Client: A tyrosine sits on a helix of my target, a DUF1902 domain-containing protein from the Pseudomonas aeruginosa group. What suits the surface around it?

Target: MATFTVIEVDYDVGVCKVCIDLPNGGQDIIPIDPYSICASDDATEAQIRDAIAQLVEARLYQLFPPPAPRPQALLDMIGKSYSSGA

Starting minibinder: SLERLIRKKEKLVKRILEKLGYKVKSIEFKYVVEEKNLFALSVELEDGSEVDAFVRIDEKKGKVTVFLFFNGDGEVFNKVNVVDLKDFLSIN

The predicted pose of the binder on its target:
């Protein structure tokens, strides 16, 4: 889980900047389209926070993708012979 | 099938990007975060720019959420799009 802070909202430009405190100790500032996260003037703080939190989570996977799978089972197959079907 | 469901996610991402005015050259499935039901896709646009797309399926709320991260210069901001799960499932 990462901490995020809304640091700028400019509806005329159409940008919301969010600062993310990264797990490695750095920061990432991302521009978001505020009209994509706020569906109506009636959006609550909780609704907006949840939408941004989900986007931040996706951003963390973008920046730090999960490692490629390395199953031990494939390593255990080294040197074994198998028949393919016909 | 899993391949069919992956293609539905690709078609959804393509439709959203086309609605936003982008022409999609290709989409590639990258990985899934199973515990989050979150699917990572890589998009190449016809102008050569790239978009990282993430699709989250929330069966409990009946929603599919698409996050778009634009990897170009400056002026195109990251976006969130929410779609009804029923509409997602009806994509051929």
């Amino acid at each position: 889980m990462a901490t995020f802070t809304v640091i700028e909202v400019d509806y005329d430009v159409g940008v919301c900047k969010v600062c993310i405190d990264l797990p490695n100790g750095g920061q990432d500032i991302i521009p978001i389209d505020p009209y994509s996260i706020c569906a109506s003037d009636d959006a609550t703080e909780a609704q907006i926070r949840d939408a941004i939190a989900q986007l931040v989570e996706a951003r963390l996977y973008q920046l730090f993708p999960p490692p490629a799978p390395r199953p031990q089972a494939l390593l255990d197959m080294i040197g074994k012979s198998y028949s393919s079907g016909a | 099938s899993l391949e069919r469901l992956i293609r539905k996610k690709e078609k959804l991402v393509k439709r959203i990007l086309e609605k936003l005015g982008y022409k999609v050259k290709s989409i590639e499935f990258k990985y899934v975060v199973e515990e989050k039901n979150l699917f990572a896709l890589s998009v190449e646009l016809e102008d050569g720019s790239e978009v990282d797309a993430f699709v989250r399926i929330d069966e409990k709320k009946g929603k599919v959420t698409v996050f778009l991260f634009f990897n170009g210069d400056g002026e195109v901001f990251n976006k969130v799009n929410v779609v009804d799960l029923k509409d997602f499932l009806s994509i051929n």

Consultant: Every structure and outcome here is a computed prediction, not a laboratory finding. The binder's sheet covers that helix, including target Y61, while its fifth strand pairs with the backbone of target P31 and D33. Each design is compared with the parent, the best so far.

Client: Binder A40 and V76, on strands two and five, make no steady target contact. Is A40V with V76I expected to enhance or reduce affinity?

Consultant: It is expected to reduce it greatly. No reliable binding arrangement emerges, and the contacts don't explain why.

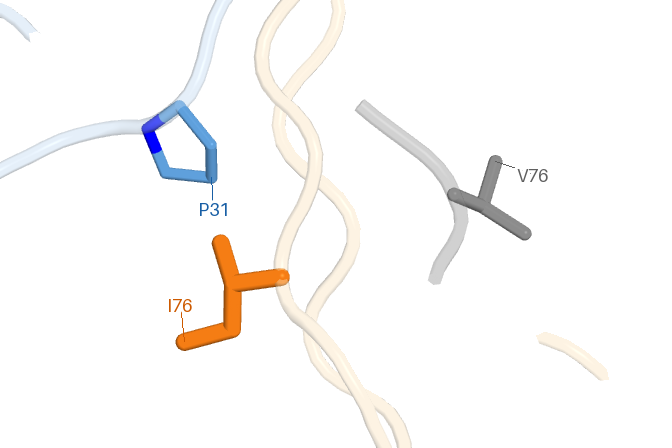
V76I overlaid on the parent's pose near target P31, with the old side chain gray, the new orange and the target blue. Throughout, dashed lines are the polar contacts of just the one model drawn; the text goes by what most predictions agree on, which may be fewer bonds.

Client: Binder V80 touches target S36 and L55, its backbone hydrogen-bonding to S36. Does V80R with A40V improve binding?

Consultant: No, a large predicted regression. R80 reaches target A51 and Q54, but binder D52 and N71 lose contacts with target Q62. Extra bulk at position 40 may disturb the sheet.

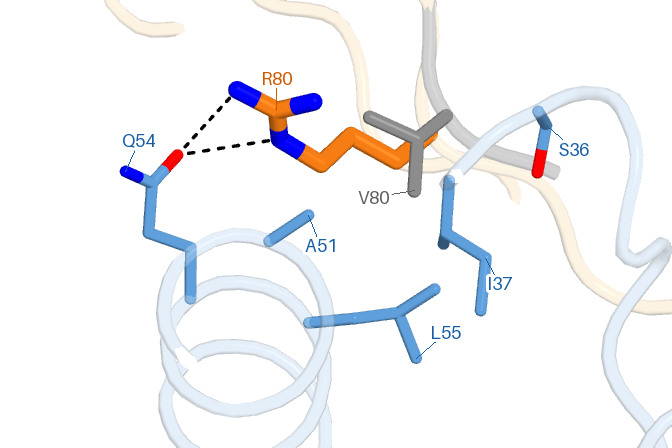
V80R among target S36, A51, Q54 and L55.

Client: Would V80R compromise the hold if paired with D84E, at a position without steady contact?

Consultant: Unlikely; the modelled hold stays about the same. R80 again hydrogen-bonds to target Q54, and E84 stays unengaged. Arginine seems tolerated, casting suspicion on A40V earlier.

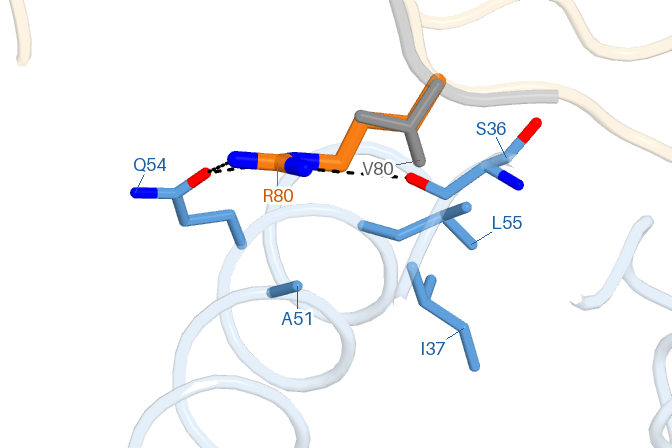
V80R beside target S36, I37 and Q54.

Client: Binder V33 touches target Y61, and F67 lies against target Q54, L55 and A58. What happens with V33I and F67T?

Consultant: Predicted binding goes down. I33 adds target P66, but T67 retains only L55. Threonine may be too small to cover this stretch of helix.

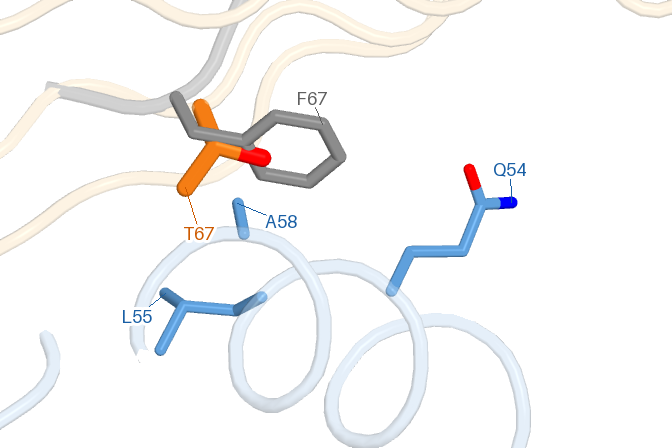
F67T facing target Q54, L55 and A58.

Client: Binder N71 hydrogen-bonds to target Q62, and V80 rests against target S36 and L55. What do N71Y and V80D do to the interaction?

Consultant: They are predicted to loosen it severely, leaving no trustworthy pose. A carboxylate beside the nonpolar target L55 could be costly, though either mutation might be responsible.

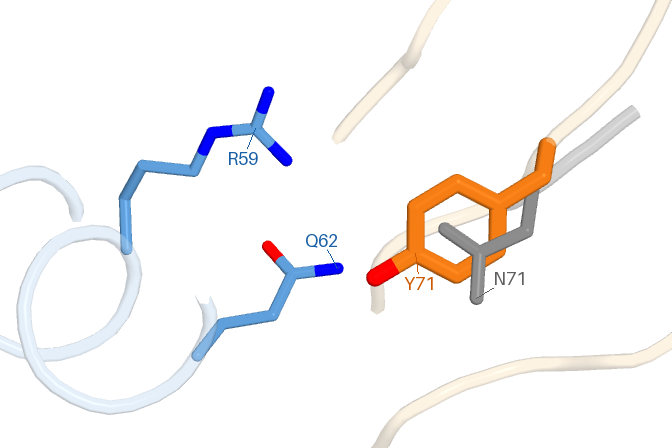
N71Y overlaid on the parent's pose near target R59 and Q62.

Client: Binder F77 touches target G14, V15 and P31 through D33, while K79 forms a salt bridge with that D33. Summarise the consequence of F77M with K79R.

Consultant: Essentially unaltered predicted binding. M77 keeps those neighbours except G14, and R79 preserves the bridge while touching target S36. Conserving nonpolar character and charge seems sufficient here.

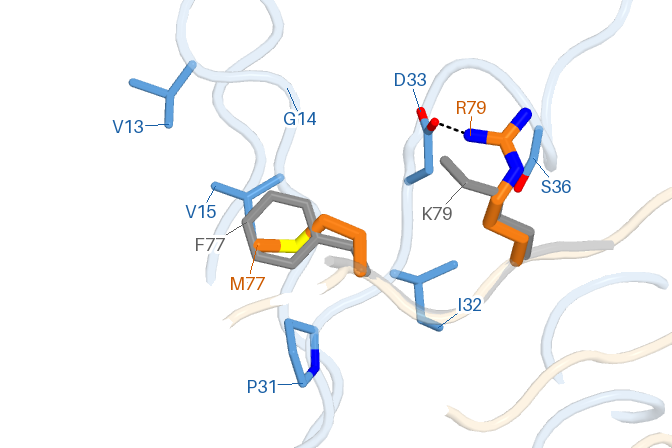
F77M and K79R with target V15, P31, D33 and S36.

Client: Binder F69 covers target L55, A58, R59 and Q62, beside F67 on strand four. Should F67Y with F69N enhance or reduce affinity?

Consultant: A sharp reduction is expected, with no dependable placement. Both mutations add polarity over target L55 and A58, which probably prefer a nonpolar cover.

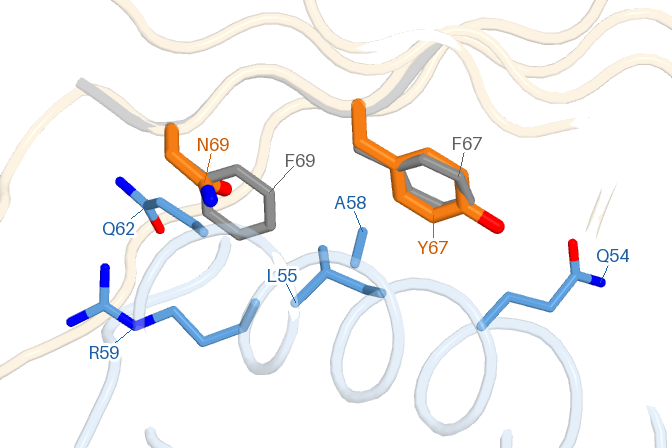
F67Y and F69N overlaid on the parent's pose against target L55, A58 and Q62.

Client: Binder F67 and V80 both touch target L55. Does F67L with V80R improve binding?

Consultant: Yes, a predicted improvement, and this becomes the parent. L67 keeps phenylalanine's partners, while R80 lies against target A51 and L55 and hydrogen-bonds to Q54. V80R brought no gain earlier, so the smaller leucine may fit better or give arginine room.

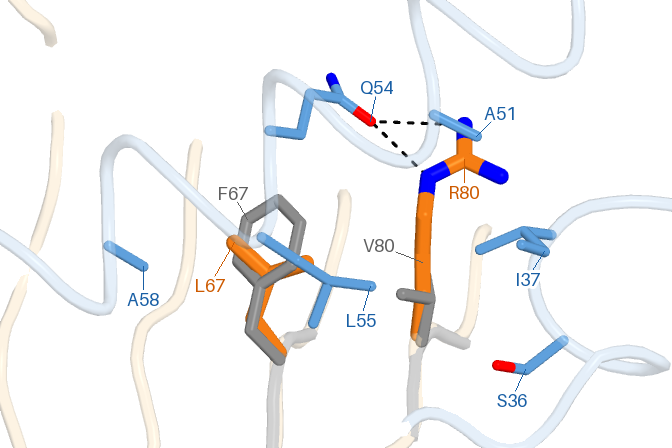
F67L and V80R around target A51, Q54, L55 and A58.

Client: Binder D52 hydrogen-bonds to target Q62, which N71 now only grazes. Would D52E with N71Y compromise the hold?

Consultant: Yes, the prediction is a weaker hold. E52 keeps the bond and Y71 remains marginal, so the contacts leave this unexplained.

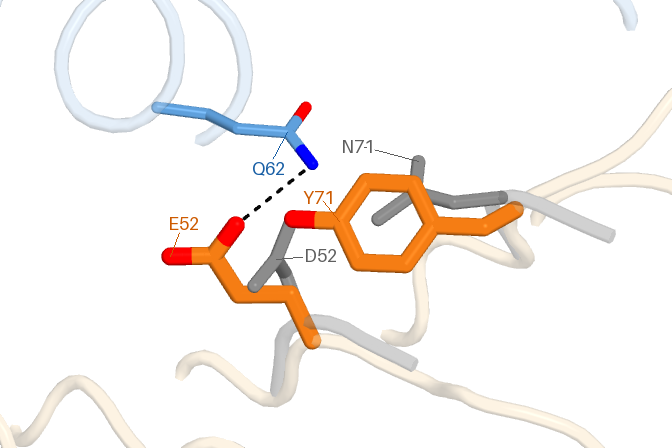
D52E and N71Y beside target Q62.

Client: Binder Y31 hydrogen-bonds to target Y61's backbone and touches P65 and P66; binder R56 forms a salt bridge with target E57. What happens with Y31L and R56H?

Consultant: Predicted binding falls steeply. L31 merely brushes target P66, and H56 has no stable partner. Leucine lacks the hydroxyl, and histidine is shorter than arginine and mostly neutral, so both plausibly contribute.

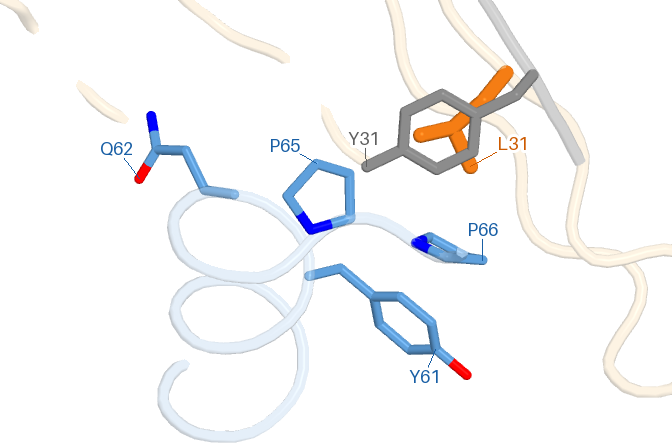
Y31L near target Y61, P65 and P66.

Client: Binder T65 skims target Q54. Binder N78 pairs backbones with target P31 and D33, its side chain also bonding to P31. What do T65S and N78A do?

Consultant: They tighten the modelled interaction, and both carry forward. S65 hydrogen-bonds to target Q54, and A78 keeps the pairing while touching target I32. Binder V76 gains target I30 and R59, although F77 leaves target V13 through V15. Smaller side chains may let the sheet settle closer.

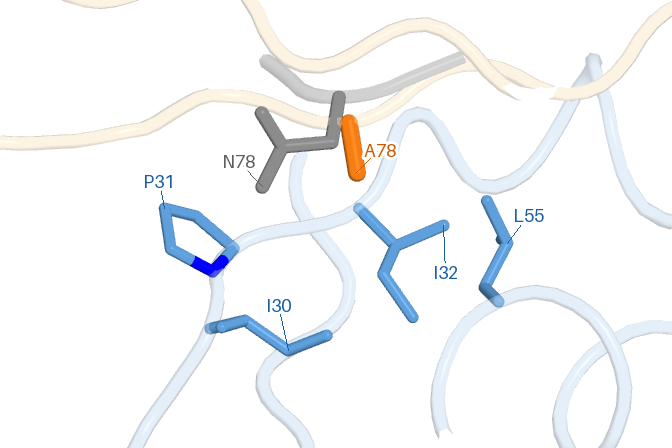
N78A beside target I30, P31, I32 and L55.

Client: With binder V76 on target I30 and R59, and F77 along target P31 through D33, is V76R with F77W expected to enhance or reduce affinity?

Consultant: Expected to reduce it. R76 gains a salt bridge to target D28 but approaches the positive R59, and W77 loses target I32. Repulsion and poorer packing may outweigh the new bridge.

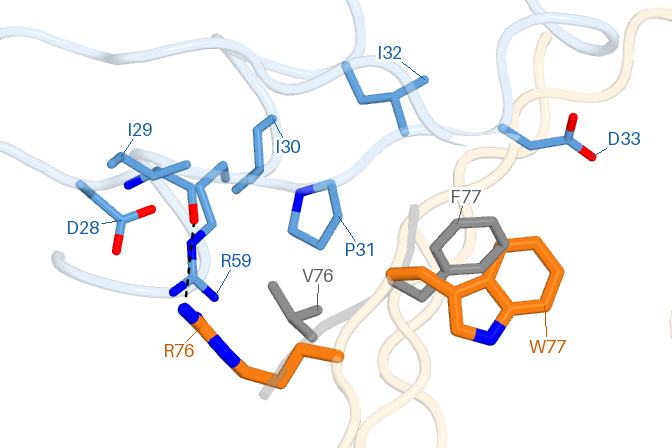
V76R and F77W with target D28, P31, I32 and R59.

Client: Binder Y31 bonds to target Y61's backbone, and S65 to target Q54. Does Y31Q with S65T improve binding?

Consultant: No, a major predicted regression. Q31 hydrogen-bonds to target Y61 but abandons the prolines, while T65 loses the Q54 bond. A polar group probably cannot replace the ring's packing, though the reversion may also cost something.

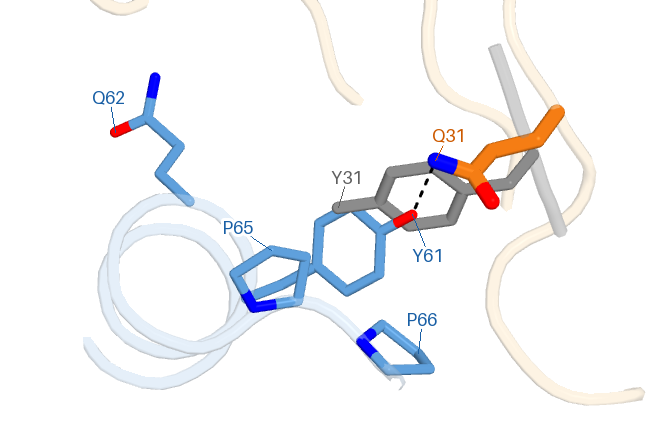
Y31Q near target Y61, P65 and P66.

Client: Binder F69 covers the helix around target A58, and K79 pairs with target D33. Would F69D with K79Y compromise the hold?

Consultant: Yes, severely in the prediction, which finds no convincing pose. Burying a carboxylate and giving up a salt bridge are both plausible causes.

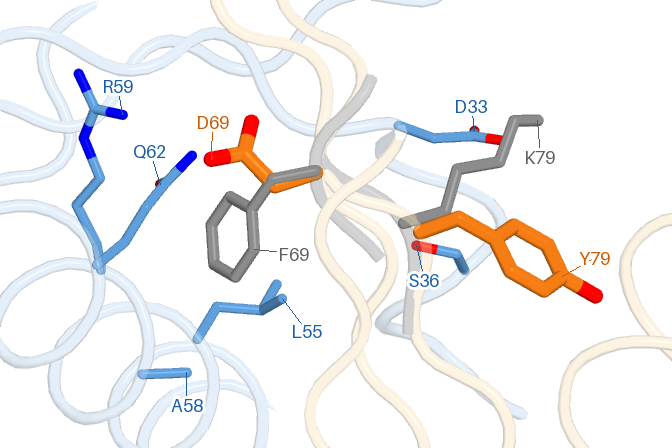
F69D and K79Y overlaid on the parent's pose near target D33, L55 and A58.

Client: Binder L67 and F69 share target L55 and A58. What happens with L67I and F69H?

Consultant: Expected binding drops sharply, and the binder's placement becomes uncertain. Histidine's polarity or isoleucine's branching near the backbone may spoil the fit.

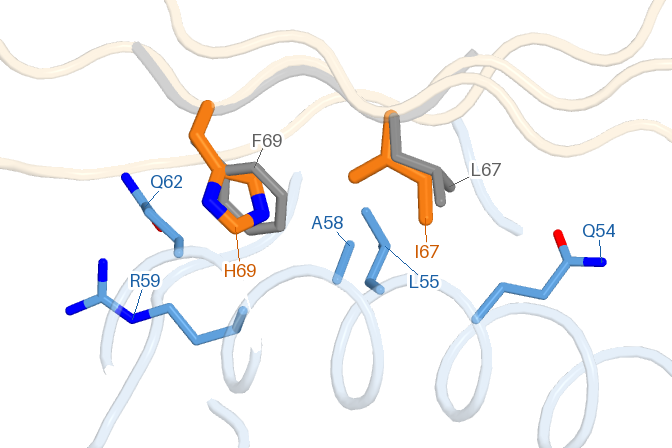
L67I and F69H overlaid on the parent's pose against target L55, A58 and Q62.

Client: Binder R56 meets target Q54 and E57, and F69 spans target L55, A58, R59 and Q62. What do R56K and F69L do?

Consultant: Nothing notable; the modelled interaction holds, and the parent stays. K56 keeps the salt bridge, L69 retains target A58 and Q62, and binder A78 picks up target L55. Position 69 apparently needs nonpolar bulk more than a ring.

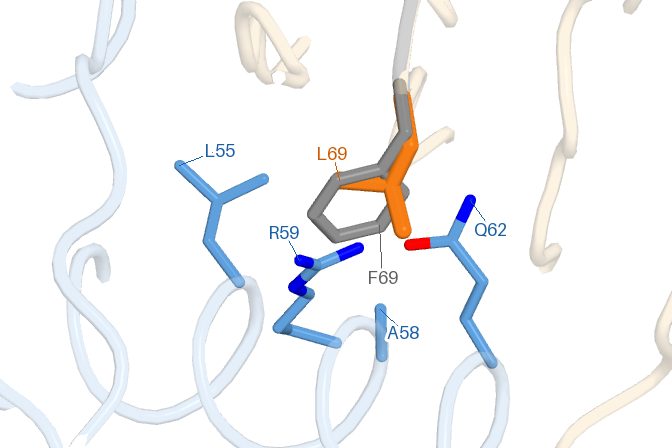
F69L facing target L55, A58, R59 and Q62.

Client: Binder V33 touches target Y61, and F77 lines target P31 through D33. Summarise the consequence of V33Y with F77L.

Consultant: Greatly reduced predicted binding. L77 keeps the same partners. Y33 reaches target P66, while binder Y31 loses that proline and its hydrogen bond, suggesting that the new tyrosine crowds its neighbour.

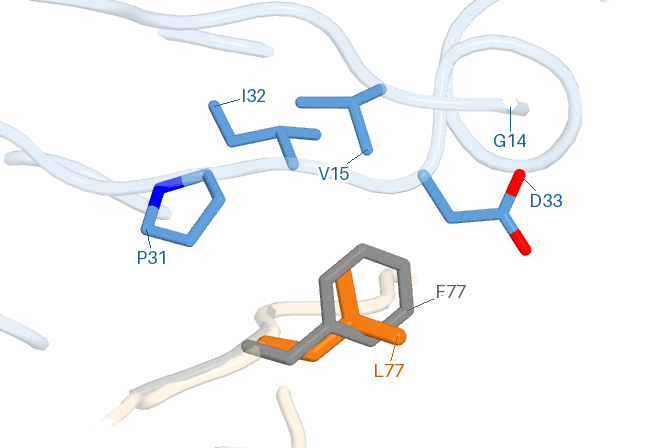
F77L beside target P31, I32 and D33.

Client: Binder L67 contacts target Q54, L55 and A58, with F77 still on target P31 through D33. Should L67Y with F77W enhance or reduce affinity?

Consultant: A large reduction is expected. Y67 hydrogen-bonds to target Q54, but binder S65 and R80 stop doing so, and W77 retains only target P31. The larger rings probably displace useful contacts.

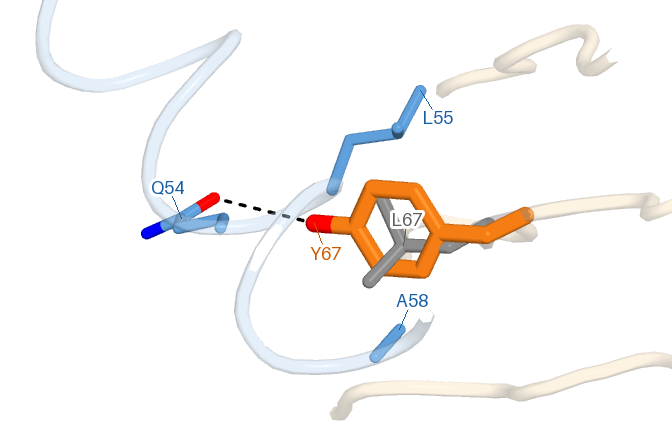
L67Y against target Q54, L55 and A58.

Client: Binder A78 touches target I32, and L67 sits on that same helix patch. Does L67F with A78V improve binding?

Consultant: No, a predicted regression. F67 keeps its partners and V78 adds target L55, but binder R56 loses its salt bridge and S65 its hydrogen bond. Added bulk may push the sheet outward.

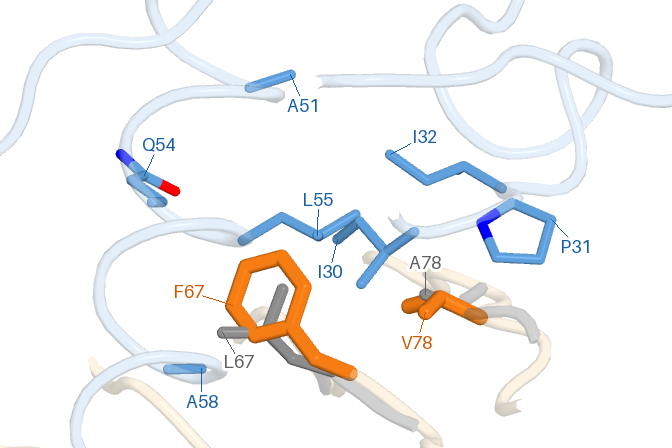
L67F and A78V among target I32, Q54, L55 and A58.

Client: Which design comes out best?

Consultant: The one carrying T65S, F67L, N78A and V80R. Its interface is confidently modelled, and it is predicted to bind far better than the start.

Its sequence: SLERLIRKKEKLVKRILEKLGYKVKSIEFKYVVEEKNLFALSVELEDGSEVDAFVRIDEKKGKVSVLLFFNGDGEVFAKRNVVDLKDFLSIN

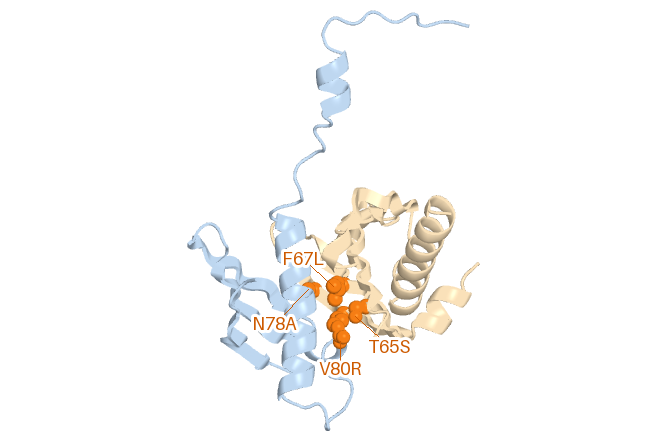
The final complex, target pale blue and binder pale orange, with side chains changed from the start as orange spheres.

Client: What does this target want from a binder?

Consultant: The mutations come in pairs, so individual preferences are inferences. The predictions favor nonpolar cover over target L55 and A58, with leucine at binder position 67 and phenylalanine or leucine at 69. They favor binder Y31 against target Y61 and the nearby prolines, with a compact neighbour at 33.

Around that core, they favor binder S65 and R80 bonding to target Q54, and positive side chains at binder 56 and 79 facing target E57 and D33. Along the binder's pairing strand, alanine suits 78, and phenylalanine or methionine suits 77.

They disfavor polar replacements at binder 67 and 69, valine at 40, tryptophan at 77, and positive charge beside target R59. Above all, they disfavor bulk that gains a contact by displacing its neighbours' bonds.